Side-chain changes in a minibinder against a YlxP-like protein

The starting design is a 63-residue minibinder that lays two helices against a YlxP-like protein from Actinomycetota. Every structure and effect described here comes from computational prediction, with no binding measurements behind it.

Starting design: MMTKKDIIEFAEEILKNFQKRYKKAGDDEEGKKEVKEDKDDALDVLRKLLDEETIEKLKKRLN

Target: MGFVCFLEIQVHLPTNGSLKGKRRELTALKAQLQRRFGAAVAETAHHDLWQRATLSAALVGPDPGPVLAAADRIERFVCERYPGTVRVERGIASRDDLLGG

This is the structural model for those sequences.
């Protein structure tokens, strides 16, 4: 299966006033990450908070360079969308090492 | 930086969280639908990180 890059995206929505508003924003963000970058994306923490979300995203590919490039594009995209209110952490691994080890 | 053990712990926490949210939703069918949608998205993420056999073992341990 090649390589996987995992991103943890912590977003603050300081002007959001409801869980419904947060879900609407996150649905739009997830769709863009999925369509533009081919990532699997999910909200994985802070589901009950109005102004905070953690999204987990994963990218796979046969070679590490293009996977890292796609991860770089995702990071730039979310930083531009949420200037000063997003933090991104990431890791990359060979999928064989994760499964075989 | 990313180890198999870290990924397994992450997967367990996610699946436990969805079980908890599902129970908390109770009779709220719209709430249950939202939890299921979030869980399905999370399973798609996990399938990038882990093989299906490992995911199925984790799901069985939590049920």
């Amino acid at each position: 299966m090649g390589f996987v890059c995992f991103l943890e995206i912590q977003v603050h929505l300081p002007t959001n006033g409801s869980l419904k508003g947060k879900r609407r924003e996150l649905t739009a963000l997830k769709a863009q990450l999925q369509r533009r970058f081919g990532a699997a994306v999910a909200e994985t923490a802070h589901h009950d908070l109005w102004q905070r979300a953690t999204l987990s995203a994963a990218l796979v590919g046969p070679d590490p360079g293009p996977v890292l490039a796609a991860a770089d594009r995702i990071e730039r995209f979310v930083c531009e969308r949420y200037p000063g209110t997003v933090r991104v952490e990431r890791g990359i691994a060979s999928r064989d090492d994760l499964l075989g080890g | 930086m990313m180890t198999k053990k870290d990924i397994i712990e992450f997967a367990e926490e996610i699946l436990k969280n969805f079980q908890k949210r599902y129970k908390k939703a109770g009779d709220d069918e719209e709430g249950k639908k939202e939890v299921k949608e979030d869980k399905d998205d999370a399973l798609d993420v996990l399938r990038k990180l882990l093989d299906e056999e490992t995911i199925e073992k984790l799901k069985k341990r939590l049920n």

The binder's first helix rests F10, I14 and R21 against target F6, T44 and H47, respectively. Its second helix presents acidic side chains to target R23 and K30, then sets V45, K48 and L49 on the target's strands. Binder M2 also lies on the strands, while K4 and D51 reach target L98 and L99. Each variant below makes substitutions in the best binder so far, called the reference, and is compared with it.

What happens when V45Q and K48D are made together? Binder V45 sits against target A40, V41 and S56, while K48 lies across A40, A58 and V60 and hydrogen-bonds through its backbone to R95. The result is a large predicted loss, and the binder cannot be placed reliably. Polar groups probably suit this mostly nonpolar patch poorly, though neither substitution can be blamed alone.

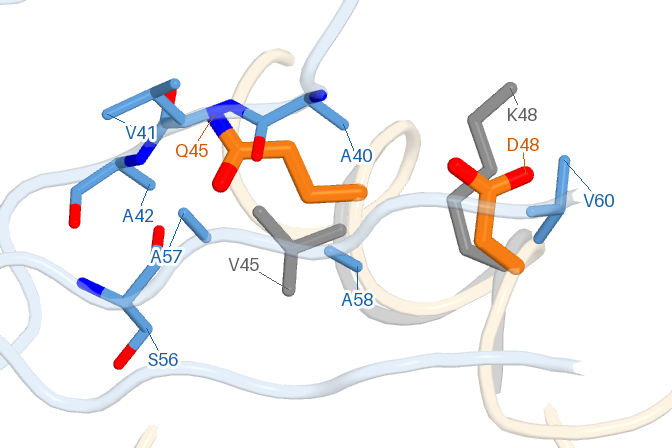
V45Q and K48D overlaid on the reference pose near target A40, V41 and V60, with old side chains gray, new ones orange and target residues blue. Here and below, any dashes link polar atoms that lie close in one sampled model; a bond that most other predictions lack is treated as absent in the text.

How does the pair L49S and D51L fare? Binder L49 contacts target V4 and F6, and D51, in the following loop, meets L99. Computed binding goes down sharply, leaving no dependable arrangement to inspect. Serine plausibly leaves V4 and F6 uncovered, but the effect of D51L cannot be separated out.

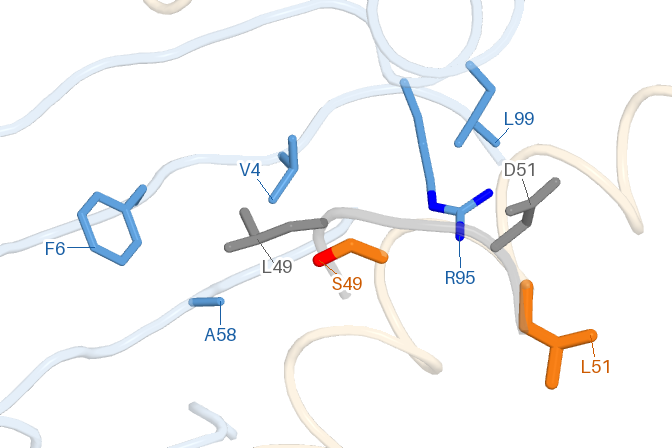
L49S and D51L overlaid on the reference pose beside target V4, F6 and L99.

What does F10K do in the first helix, where the phenylalanine leans on target F6? It is predicted to be helpful, and the variant becomes the reference. Lysine keeps the F6 contact and adds a salt bridge to target E8, suggesting that its hydrocarbon stem and charged tip each find a partner. Elsewhere, binder K4 and N17 gain hydrogen bonds to the target backbone at L98 and T44, and F18 meets H47. Binder E34 loses a backbone hydrogen bond to target R23, and E37 loses its salt bridge there.

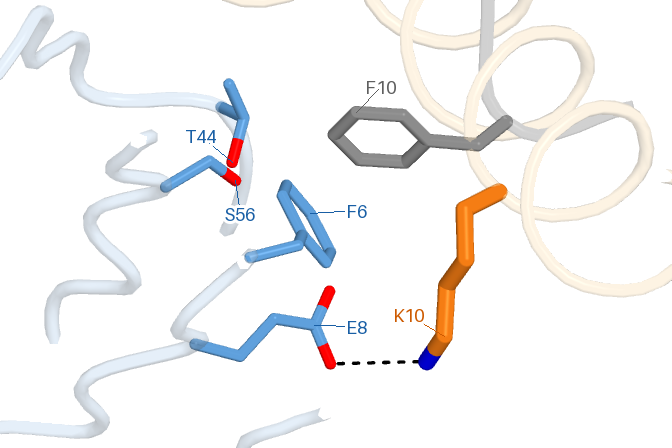
F10K with target F6, E8, T44 and S56.

What follows from combining R21D with D51A? Binder R21 both rests against and hydrogen-bonds to target H47, and D51 touches L99. Together they give a predicted loss. D21 keeps a hydrogen bond to H47 without the packing, A51 only grazes L99, and binder M2 shifts from target G91, I92 and A93 to E89 and R90. Reduced packing by the shorter side chains may be responsible.

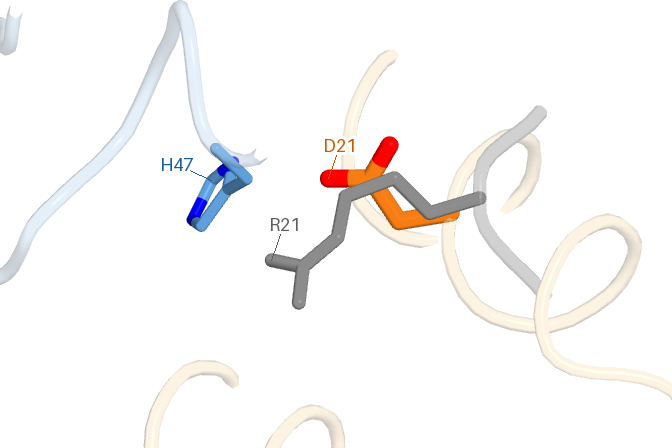
R21D beside target H47.

Suppose V45K is made alone, replacing a valine that now touches target F6, A40, V41 and S56: what then? The substitution is predicted to be very harmful, and the binder's position becomes uncertain. The likely cause is a long, charged side chain forced into a close, largely nonpolar contact.

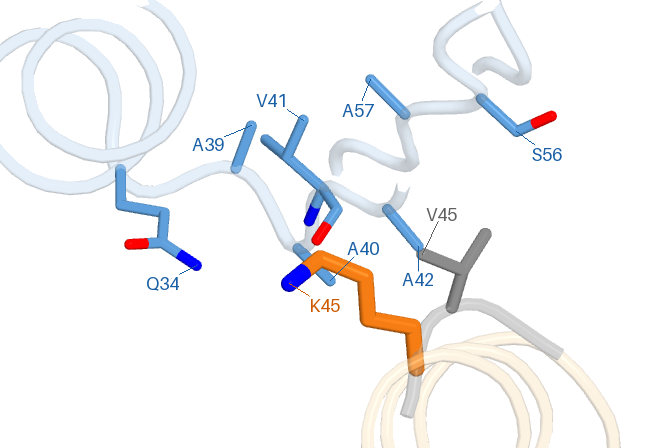
V45K overlaid on the reference pose near target A40, V41 and S56.

What is the effect of L49D, at the leucine covering target V4 and F6? Computed binding falls steeply, and no trustworthy complex emerges. Taking a carboxylate out of water is costly, and these hydrophobic target residues presumably offer it nothing in return.

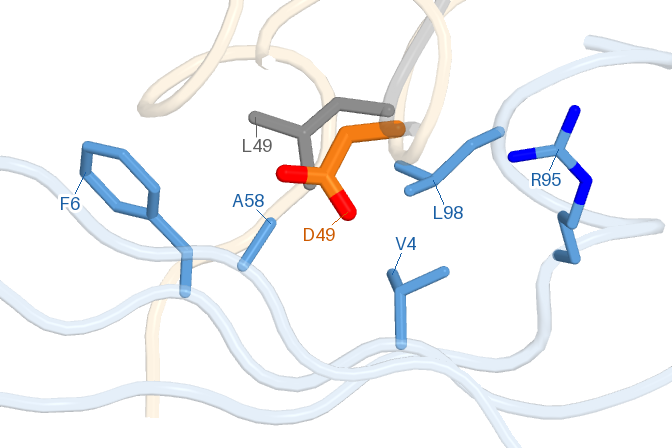
L49D overlaid on the reference pose near target V4, F6 and A58.

How do R21Y and E34I change things? Binder R21 engages target H47, while E34 has a salt bridge to R23. The pair brings a predicted gain, and both substitutions are carried forward. Y21 spreads across target A45, H46, H47 and D48 and hydrogen-bonds to the H46 backbone, while I34 lies against R23. Binder D38 also gains a salt bridge to target K30 and a hydrogen bond to H47, and V45 reaches A57. The ring's broad coverage of the loop is an attractive explanation, although either substitution could contribute.

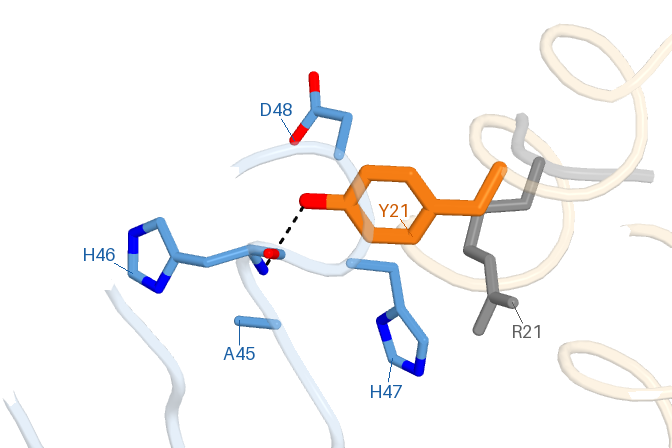
R21Y with target A45, H46, H47 and D48.

Does T3S matter, at a loop threonine that just brushes target L98? Computed binding is essentially unchanged, so the reference keeps T3. Serine makes the same faint contact, suggesting that the missing methyl group does little here.

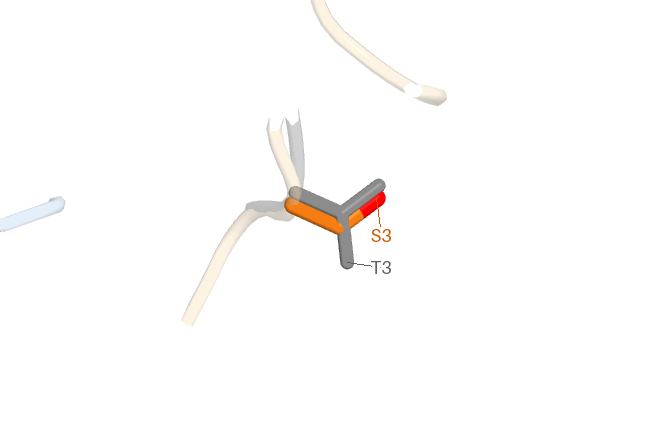
T3S, with no target residue near enough to draw.

What comes of M2S together with I34Q? Binder M2 nestles against target F6, G91, I92 and A93, with a hydrogen bond between its backbone and that of I92, and I34 touches R23. Computed binding goes down. Q34 still meets R23, but S2 holds no lasting contact. Binder K4 moves its hydrogen bond from target L98 to D97, I7 reaches L98, and V45 loses F6 and A57. Losing methionine's grip seems the likelier cause, though the pair does not isolate it.

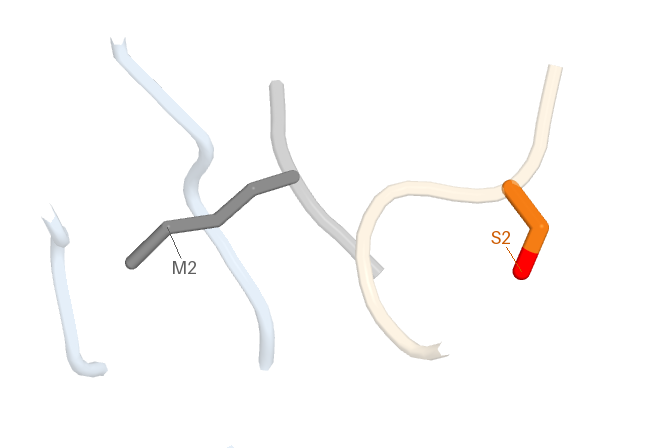
M2S with the old binder overlaid on the new pose and no target residue near enough to draw.

Where do I7V and K48L lead? Binder I7 touches target F6, and K48 stretches over A40, A58 and V60. Computed binding goes up, making this the new reference. V7 now meets target L98, while L48 retains A58, V60 and the backbone hydrogen bond to R95. Binder V45 gives up target S56 and A57, and D51 eases away from L99. Leucine may cover the nonpolar patch without the cost of a nearby charge, but its share of the gain is unknown.

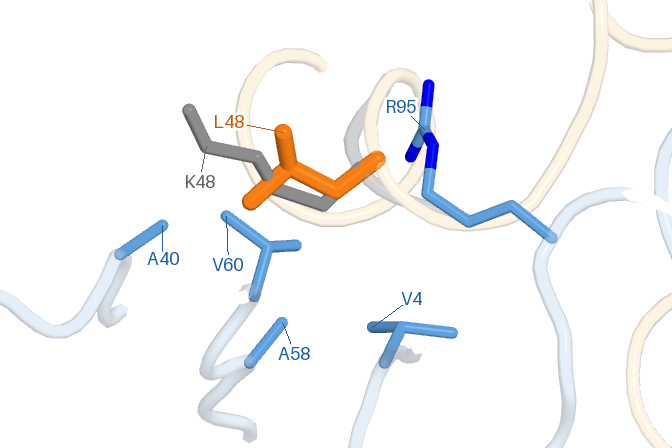
K48L with target V4, A40, A58, V60 and R95.

What should be expected of M2Y with T3D? Binder M2 contacts target F6 and the strand from G91 to A93, whereas T3 hardly reaches L98. A large predicted loss follows. Y2 keeps F6 and G91 but loses I92, A93 and the backbone hydrogen bond, and D3 remains peripheral. A rigid ring may fit this strand less well than flexible methionine, although the added charge could also matter.

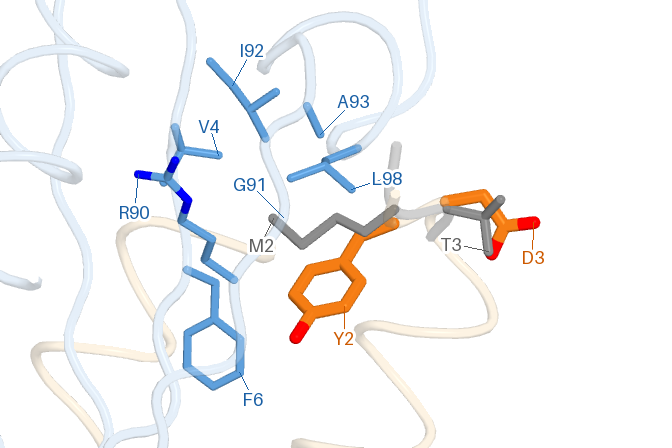
M2Y and T3D with target F6, G91, I92, A93 and L98.

How does the design respond to I34V and D41E? Binder I34 rests on target R23, and D41 touches target A42 while forming a salt bridge with K30. The pair is predicted to be harmless but brings no clear gain, and the reference stands. V34 and E41 preserve these contacts, probably because each keeps its predecessor's chemistry and the long target side chains can adjust.

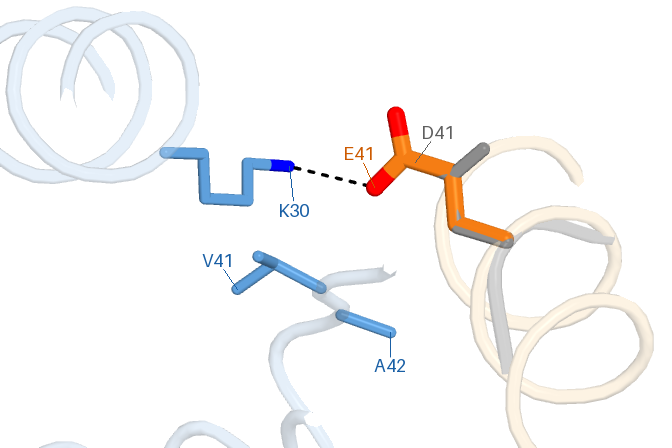
D41E with target K30, V41 and A42.

What about A42G combined with D51F? Binder A42, in the second helix, only skims target A42 and T44, and D51 now has little contact with L99. This variant is predicted to be strongly harmful. F51 settles against L99, G42 still skims target A42, and binder K4 loses its hydrogen bond to L98. These contacts hardly explain so large an effect; glycine may destabilize the helix.

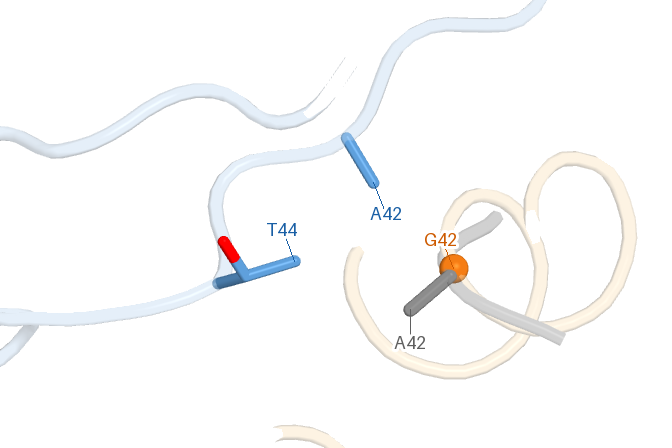
Binder substitution A42G opposite target A42 and T44.

Which way does computed binding move with Y21N and D38S? Binder Y21 covers target A45 through D48, while D38 pairs with K30 and contacts H47, close to the like charge of E43. It moves down. Both new residues hydrogen-bond to H47, but the ring's broad contact and D38's salt bridge are gone. Those losses may outweigh any relief from repulsion by target E43.

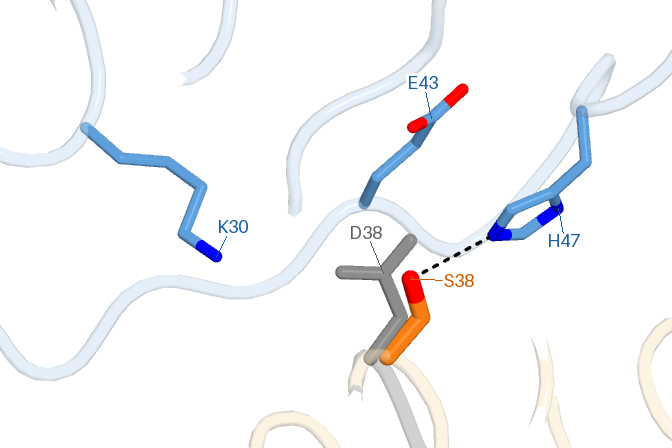
D38S with target K30, E43 and H47.

What results from N17S and D38L? Binder N17 hydrogen-bonds to the backbone of target T44, and D38 links K30 and H47. The predicted loss is large. S17 makes only glancing contacts, and L38 touches H47 without the hydrogen bond or the salt bridge to K30. Binder Y21 also loses target A45, and I34 loses R23. Removing several polar links at once is the probable reason.

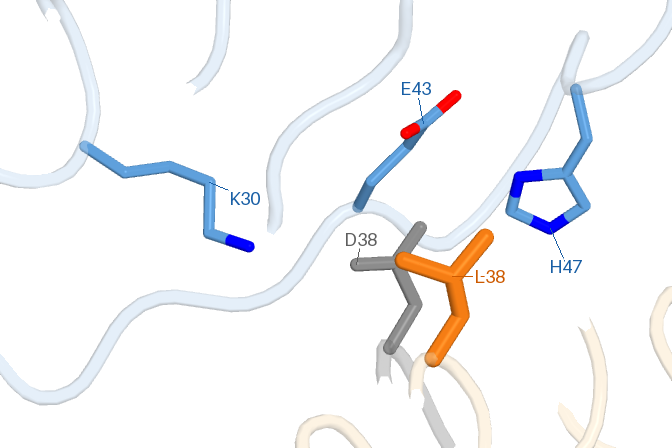
D38L with target K30, E43 and H47.

How do V45Q and L49S behave together? Binder V45 contacts target F6, A40 and V41, and L49 contacts V4 and F6. Computed binding drops far below the reference, with no reliable placement of the binder. As in the earlier variants at these positions, polar side chains appear unable to replace the hydrophobic face of this helix.

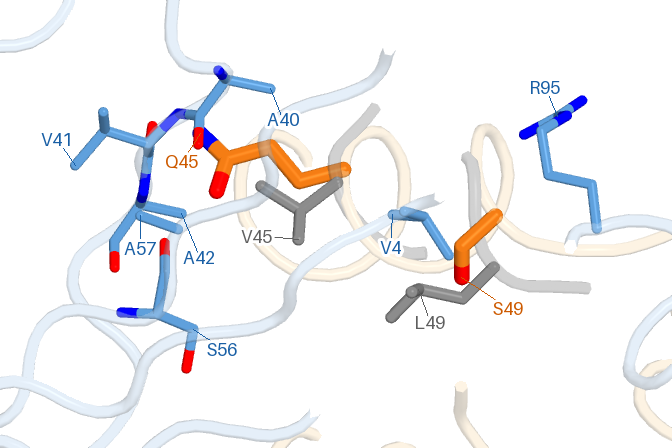
V45Q and L49S overlaid on the reference pose near target V4, A40 and V41.

What does D51P do, at the loop aspartate that scarcely reaches target L99? It is predicted to be about neutral and is not carried forward. Proline makes fuller contact with L99, which suggests that extra packing at this edge is worth little.

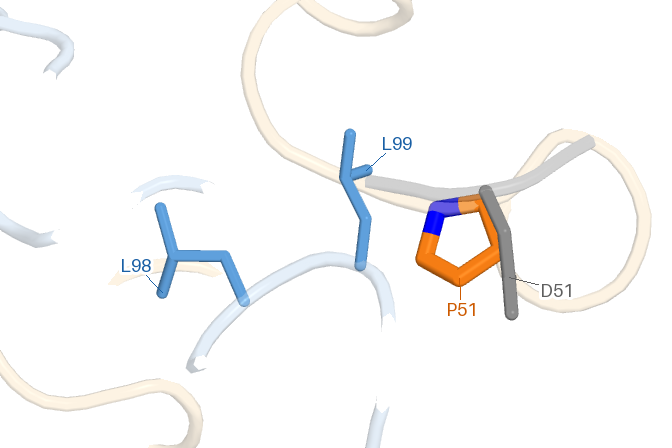
D51P beside target L98 and L99.

The best design overall carries I7V, F10K, R21Y, E34I and K48L, a large predicted gain over the start, with a confidently modelled interface.

Final design: MMTKKDVIEKAEEILKNFQKYYKKAGDDEEGKKIVKEDKDDALDVLRLLLDEETIEKLKKRLN

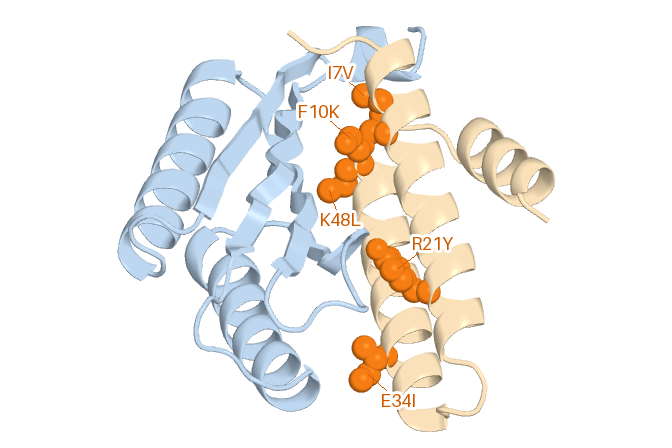
The final complex, with the target pale blue, the binder pale orange and side chains that differ from the start as orange spheres.

Against this target, the predictions favor a hydrophobic center: binder V45, L48 and L49 over target V4, F6, A40, V41, A58 and V60, with flexible M2 along the strand around I92. At binder position 10 they favor lysine, which can touch target F6 while pairing with E8. Tyrosine at position 21 appears to suit the target's H47 loop, and binder N17 and D38 supply polar links to target T44, K30 and H47, though the evidence for these, as for M2 and L48, comes from paired substitutions. Either acidic side chain at binder position 41 reaches target K30, position 34 accepts isoleucine or valine, and positions 3 and 51 tolerate serine and proline, respectively.

The predictions argue most clearly against charged or polar side chains at binder positions 45 and 49. More tentatively, they discourage replacing M2 with serine or tyrosine, shortening residue 21, removing the acid at 38, or putting glycine at 42 in the second helix.